The target is the Endospore appendages core domain-containing protein from Bacillaceae.

Target sequence (residues cited without a prefix): MSSCNCSTTTLSCCPEKIFVQDQVCTPWQAVGDATAVTIPLFQNNINQNIIGTGFVKYEVGSATLPIQIVFLNSAGGTINTETVTLGSSLAFTIRRFDVIQAIIPIGADILFQGEFCITTRYSV

Starting antibody Fv (heavy chain H: and light chain L:, each numbered sequentially): VH: QVQLVQSGAEVKKPGASVKVSCKASGYIFAFFNMHWVRQAPGQGLEWMGWIQPFTGTTNYAQKVQGRVTMTADTSTSTAYMDLRSLRSDDTAVYYCARQNYEGGMDVWGQGTTVTVSS VL: DIVMTQTPLSLSVTPGQPASISCKSSQSLLTLYGKTKLYWYLQKPGQPPQLLIYEASNRDSGVPDRFSGSGSGTDFTLKISRVEAEDVGIYYCMQKLDAPFTFGQGTKVEIK

A model of the two together, with the target as the first chain:
């Protein structure tokens, strides 16, 4: 891409940015046990800052056992956390993240299920 | 590489307290439960409890309930085990161990010898 | 508390020969969803324990294929198809079904 040429006597526009957009949807599930269970939902494998828009649905589990959704950067620093109760969903837009995971509380022999979708965007 | 490095050996008198540290590196500390397991001289392994470092959720073995506090500092990737009102039968090597996604304790610290003697 | 009982407590093996260690739990370790909360660890002399087998039959990463776990319910077995000098140590089974999580007494494996 050539450099933007803004002369003092003419109006010229800079080239537009090129964006890549990808959507991934997948079911998630886990069986609870006598310890906390962590489920990886998403990992950024691209050496770029991304913007993600999506949702996490919690469809099967226990009404008294909410799950936590954790958004982290690559250094392990927490960007955001949200709690999702059974029958509910979390919709999100978040940036500069690398990992999304769910933490299932203690719930031995309880099946937890739902759906995760994310649309990621980044410029090239 | 995944590593757990524990604090050094301690000698304590009965009634005192000990705080053992476990510094994690090579993985995202907040994601994984940390267990504490001890081993008295010439004896087998005894589970003491676990902590989820992000949520702070803990579960302690009944034998040490009320005398133990497990904490985690995610900013330093360090887990702590504080055992109070020490008795001579608390003399042991204390291990921290990370629980992986499959549920096993796949990485262990080098152990911290705690000796309780009058 | 779930009691874990290992037999034998000590085992002397000629190098290259097989070894077998039994572990019995006081109650079933099988969950409704087909998970068996039984784990095997090896503690070599002067070292911390290391994970060998998770969920009764699965080898941890980097564990040689001469180690195999089997069993379900209350009866479990760890087999070493050909014992090597580096396999010397104390083997523990552990349940992670209910707290407090408990270990067997240990089985010391030595080379003749």
């Amino acid at each position: 891409m050539s450099s933007c040429n803004c002369s003092t006597t003419t109006l010229s526009c800079c080239p537009e940015k090129i964006f890549v957009q990808d959507q991934v949807c997948t079911p998630w599930q886990a069986v609870g046990d006598a310890t906390a269970v962590t489920i990886p939902l998403f990992q950024n494998n691209i050496n770029q800052n991304i913007i993600g828009t999506g949702f996490v649905k919690y469809e099967v589990g226990s009404a008294t056992l909410p799950i936590q959704i954790v958004f982290l950067n690559s250094a392990g620093g927490t960007i955001n956390t949200e709690t999702v109760t059974l029958g509910s969903s979390l919709a999100f837009t978040i940036r500069r993240f690398d990992v999304i995971q769910a933490i299932i509380p203690i719930g031995a022999d309880i099946l937890f299920q739902g759906e995760f979708c994310i649309t990621t965007r980044y410029s090239v | 590489q995944v590593q757990l490095v524990q604090s050094g050996a301690e000698v304590k008198k009965p009634g005192a307290s000990v705080k053992v540290s476990c510094k994690a590196s090579g993985y995202i500390f907040a994601f994984f439960n940390m267990h504490w397991v001890r081993q008295a001289p010439g004896q087998g392994l005894e589970w003491m409890g676990w902590i989820q470092p992000f949520t702070g959720t803990t579960n302690y073995a009944q034998k040490v309930q009320g005398r133990v506090t497990m904490t985690a500092d995610t900013s330093t990737s360090t887990a702590y085990m504080d055992l109070r009102s020490l008795r001579s039968d608390d003399t042991a090597v204390y291990y921290c161990a990370r629980q992986n996604y499959e549920g096993g304790m796949d990485v262990w610290g080098q152990g911290t010898t705690v000796t309780v003697s009058s | 508390d779930i009691v874990m009982t290992q037999t034998p407590l000590s085992l002397s093996v000629t190098p290259g020969q097989p070894a077998s260690i039994s572990c019995k739990s006081s109650q079933s370790l099988l969950t409704l969803y087909g998970k068996t909360k039984l784990y095997w660890y090896l503690q070599k002399p002067g070292q911390p324990p290391q994970l060998l087998i998770y969920e009764a039959s699965n080898r941890d990463s980097g564990v040689p294929d001469r180690f195999s776990g089997s069993g379900s319910g209350t009866d479990f077995t760890l087999k070493i198809s050909r014992v090597e000098a580096e396999d010397v140590g104390i083997y523990y089974c552990m349940q992670k079904l209910d707290a407090p999580f408990t270990f067997g007494q240990g089985t010391k494996v030595e080379i003749k």

All structures and outcomes here are computed predictions, and none has been confirmed by experiment.

## Trial 1: H:F31V

In CDR-H1, H:F31 lies against the target's L72, V99 and Q101, and its backbone hydrogen-bonds to T38. What does valine do here?

Prediction: The substitution is predicted to boost binding greatly, and this design becomes the baseline for further trials. H:V31 keeps the backbone bond and packs against T38 and V70, while H:I28 reaches L72 and the L:L32 backbone bonds to D109. A rigid aromatic ring probably fits poorly against these target strands.

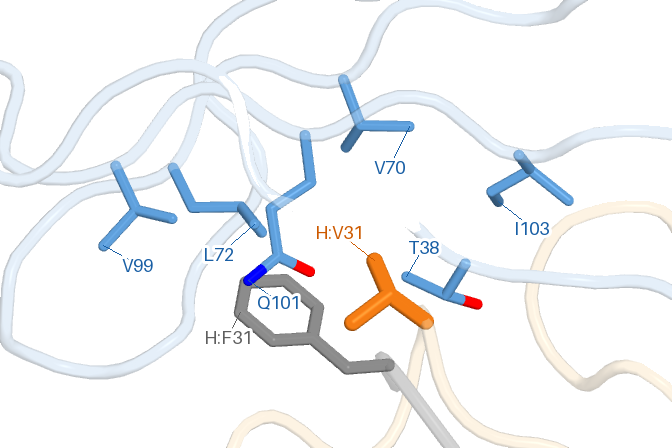
H:F31V beside T38, V70, L72, V99 and Q101, with the old side chain gray, the new one orange and target residues blue. Each close-up shows one of several predicted models, with close polar atoms joined by dashes; a bond that most other predictions lack is treated as absent in the text.

## Trial 2: H:F54L

H:F54 in CDR-H2 touches Q68, V70, T81 and I103. How does leucine compare?

Prediction: Leucine is predicted to be helpful and joins the baseline. It keeps the hydrophobic partners V70 and I103 and leaves the polar Q68 and T81, which suggests that it matches the nonpolar patch more neatly.

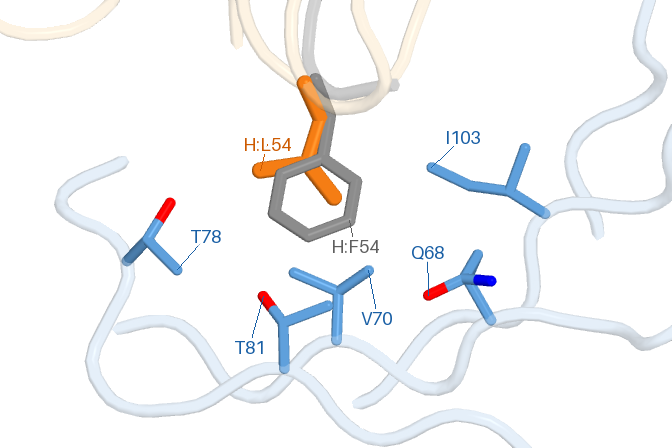
H:F54L with target residues Q68, V70, T81 and I103.

## Trial 3: L:L32Y

L:L32 in CDR-L1 rests against D109 and hydrogen-bonds to it through the backbone. What happens with tyrosine?

Prediction: The change is predicted to be harmless but brings no gain, so the baseline stands. Both interactions persist, and the ring finds no new partner.

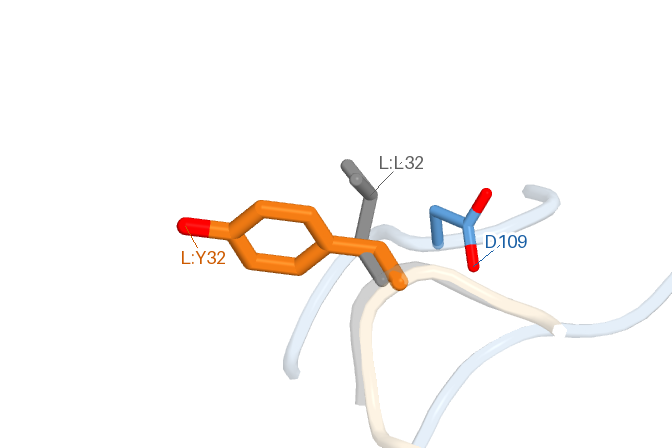
L:L32Y beside target residue D109.

## Trial 4: L:Y33W

Next along the loop, L:Y33 covers the target's V31, D109 and L111. Does tryptophan's larger ring matter?

Prediction: Binding is predicted to stay about the same, and tyrosine is retained. Tryptophan covers the same residues and adds a hydrogen bond to the D109 backbone. That bond may do little more than replace one to water.

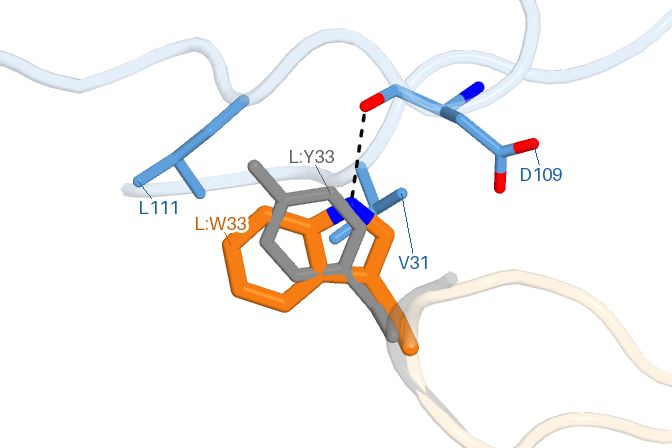
L:Y33W with target residues V31, D109 and L111.

## Trial 5: L:T31H

L:T31, also in CDR-L1, only grazes D109. What follows if it becomes histidine?

Prediction: Histidine is predicted to diminish binding and is not kept. It touches D33 and hydrogen-bonds to D109, but D109 loses its bond to the L:L32 backbone and its contact with L:Y33. The bulkier residue seems to make its contacts at its neighbors' expense.

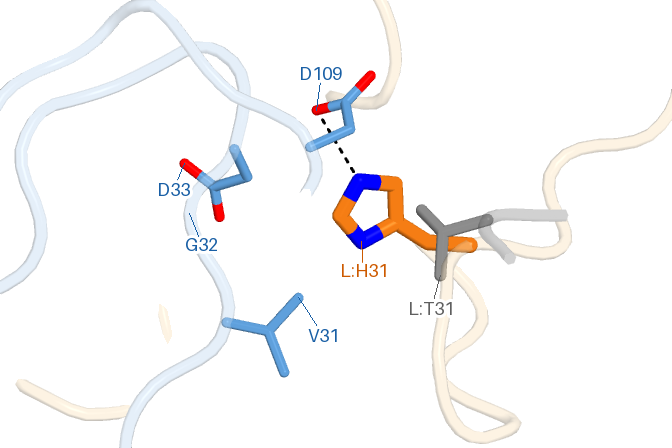
L:T31H with target residues V31, G32, D33 and D109.

## Trial 6: H:W50Q

H:W50 in CDR-H2 sits against the target loop residues T35, A36 and I106. How does glutamine fare in its place?

Prediction: This substitution is predicted to be very harmful, so tryptophan stays. The variant cannot be placed reliably on the target, leaving no trustworthy contacts to explain the drop.

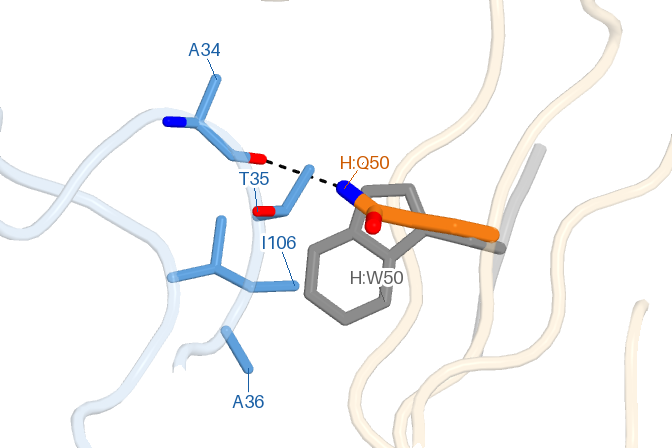
H:W50Q with target residues A34, T35, A36 and I106.

## Trial 7: H:I28Y

H:I28 in CDR-H1 contacts L72, G76 and V99. What is the effect of tyrosine?

Prediction: Tyrosine is predicted to boost binding and enters the baseline. It preserves those contacts and hydrogen-bonds to D98, while H:V31 now also reaches L72 and Q101. A ring tipped with a hydroxyl plausibly suits a hydrophobic patch with an acidic edge.

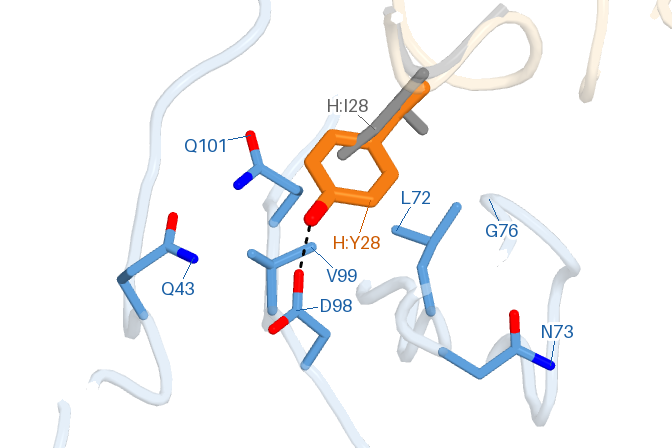
H:I28Y with target residues L72, G76, D98 and V99.

## Trial 8: H:V31Y

H:V31 now nestles among T38, V70, L72, Q101 and I103, with its backbone bonded to T38. What does tyrosine do at this position?

Prediction: It is predicted to diminish binding sharply, and the baseline keeps valine. No dependable bound arrangement emerges. A poor fit for aromatic rings is a reasonable guess, given the earlier result with phenylalanine.

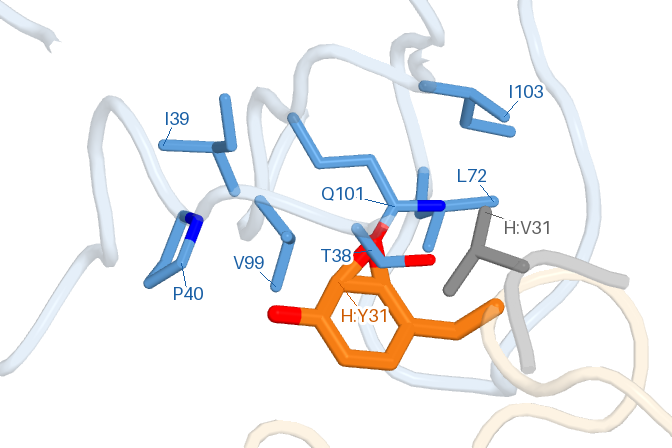
H:V31Y with target residues T38, L72, V99, Q101 and I103.

## Trial 9: H:F32M

H:F32 in CDR-H1 leans on T38. What if methionine replaces it?

Prediction: Little change in binding is expected, and the baseline holds. Methionine still meets T38. Elsewhere, H:L54 gains T81, and H:Y101 packs against Q101 in place of H:V31. The T38 contact apparently does not require a ring.

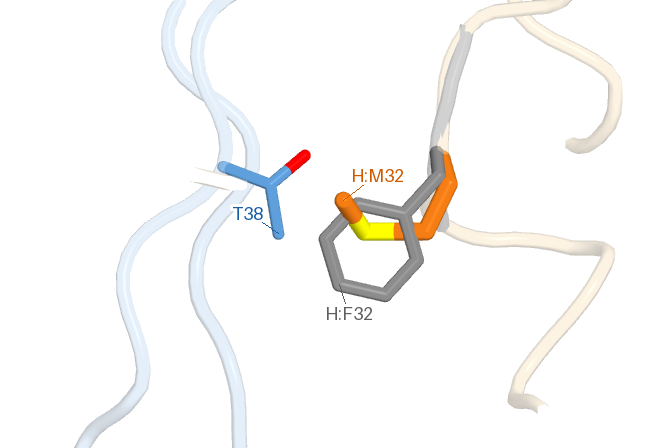
H:F32M beside target residue T38.

## Trial 10: H:W50S

The broad ring of H:W50 spans T35, A36 and I106. How does a small serine compare?

Prediction: Serine is predicted to be harmless, though it is not adopted. It makes no lasting contact with the target, while H:L54 gains T81 and H:V31 loses Q101. Tryptophan's packing thus looks dispensable, so its loss alone cannot explain the glutamine result.

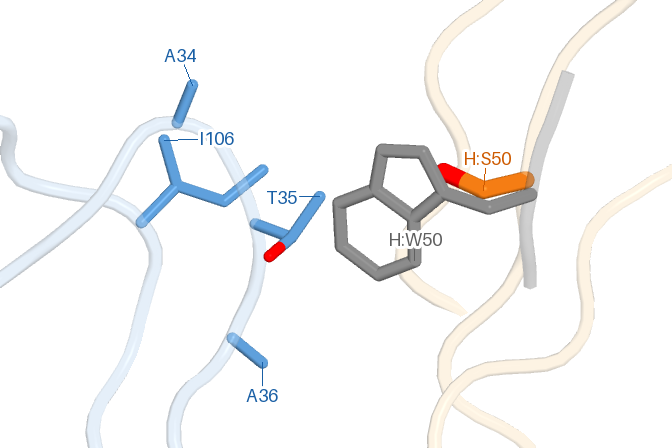
H:W50S with target residues A34, T35, A36 and I106.

## Trial 11: L:L32E

L:L32 touches D109 and bonds to it through the backbone. What comes of placing glutamate here?

Prediction: The substitution is predicted to be neutral, and leucine remains. Both interactions survive, although like charges now sit close together. Exposure to water may soften the repulsion.

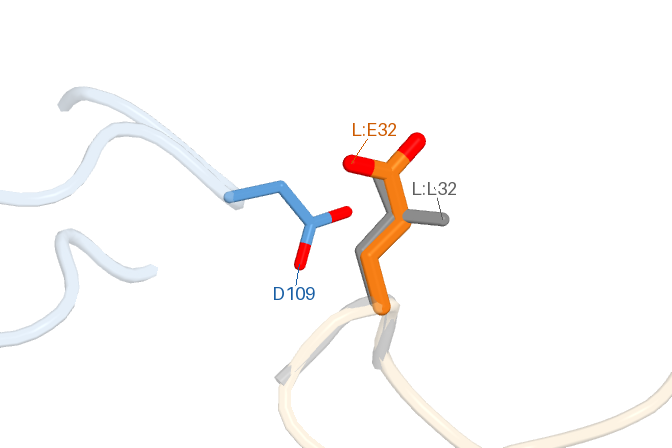
L:L32E beside target residue D109.

## Trial 12: L:L32I

Isoleucine branches closer to the main chain than leucine does. How does it fare at L:L32, which packs against D109 and shares a backbone bond with it?

Prediction: Predicted binding is about the same, leaving the baseline unchanged. Isoleucine still touches D109 but loses the hydrogen bond. That bond alone therefore seems to matter little, and is unlikely to account fully for the L:T31H result.

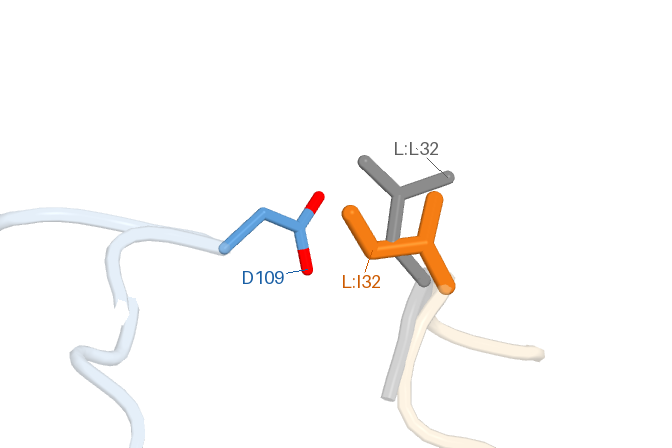
L:L32I beside target residue D109.

## Trial 13: H:V31M

H:V31 contacts T38, V70, L72, Q101 and I103. What happens with the longer, unbranched methionine?

Prediction: Methionine is predicted to be harmless, with no advantage that would displace valine. It retains the same partners and the backbone bond to T38. The site appears to accept extra length if the side chain can bend.

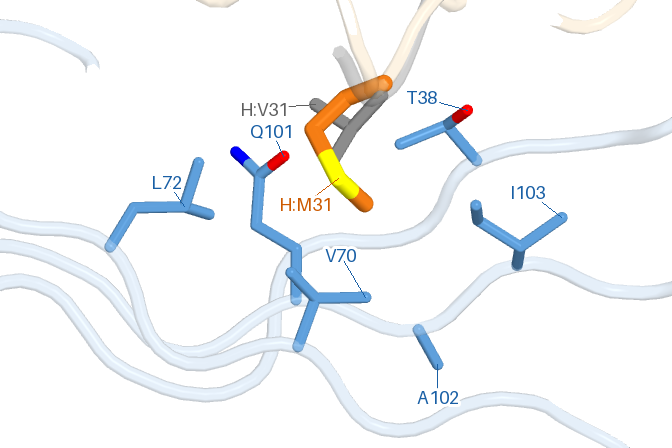
H:V31M with target residues T38, V70, L72, Q101 and I103.

## Trial 14: L:F101A

L:F101 in CDR-L3 presses against A34 and T35. What does trimming it to alanine do?

Prediction: The substitution is predicted to be harmful and is set aside. Alanine has no stable contact with the target, H:V31 loses Q101, and L:Y33 loses D109. H:W50 and H:Q99 gain hydrogen bonds to the backbones of A34 and A36 respectively, but these apparently cannot make up for the lost packing.

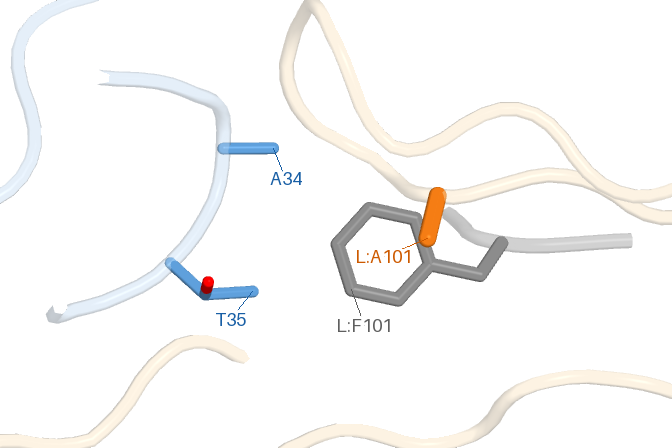
L:F101A with target residues A34 and T35.

## Trial 15: H:V31F

H:V31 packs among T38, V70, L72, Q101 and I103. With H:Y28 and H:L54 now present, how does the original phenylalanine perform?

Prediction: Its return is predicted to diminish binding greatly, so valine stays. The backbone bond holds, but the ring trades I103 for V99, and neighboring H:F32 loses T38. The rigid ring probably shifts the loop out of its preferred fit.

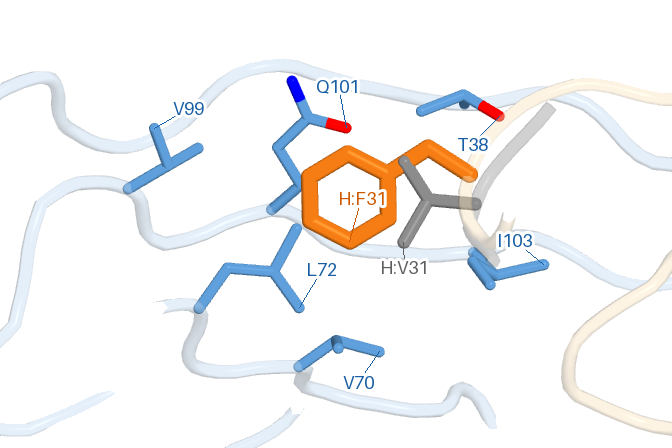
H:V31F with target residues T38, V70, L72, V99, Q101 and I103.

## What the predictions favor

The best design carries H:I28Y/H:F31V/H:F54L and is predicted to bind far better than the start.

Final sequence: VH: QVQLVQSGAEVKKPGASVKVSCKASGYYFAVFNMHWVRQAPGQGLEWMGWIQPLTGTTNYAQKVQGRVTMTADTSTSTAYMDLRSLRSDDTAVYYCARQNYEGGMDVWGQGTTVTVSS VL: DIVMTQTPLSLSVTPGQPASISCKSSQSLLTLYGKTKLYWYLQKPGQPPQLLIYEASNRDSGVPDRFSGSGSGTDFTLKISRVEAEDVGIYYCMQKLDAPFTFGQGTKVEIK

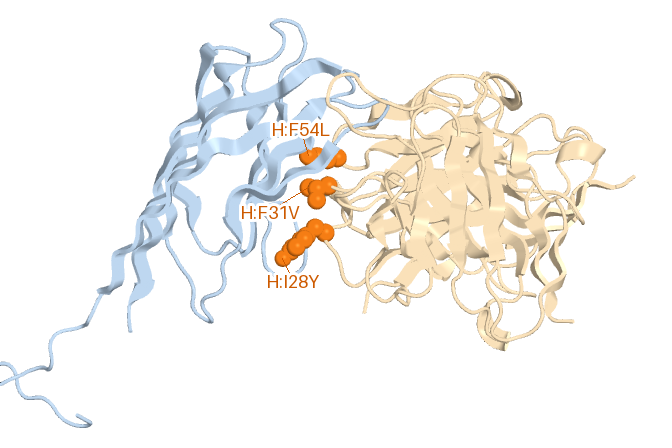
The final complex, with the target pale blue, the binder pale orange and the substituted side chains as orange spheres.

On the target strands bearing V70, L72, V99 and I103, the predictions favor hydrophobic side chains of suitable shape: valine or flexible methionine at H:31, and leucine over phenylalanine at H:54. At the patch's edge they favor tyrosine at H:28, which also reaches D98.

Against the target loop from D33 to A36, they favor keeping the ring of L:F101. In the model this loop also forms salt bridges from D33 to L:K37 and L:K96, and hydrogen bonds with H:N33 and H:Q99, while H:Y101 covers nearby T38 to P40. Those residues were not varied, so their importance is inferred from contacts alone.

There is latitude at L:32, and also for methionine at H:32, tryptophan at L:33 and serine at H:50. The predictions argue against phenylalanine or tyrosine at H:31, glutamine at H:50, histidine at L:31 and alanine at L:101. An added hydrogen bond is best judged alongside the packing it preserves or disturbs.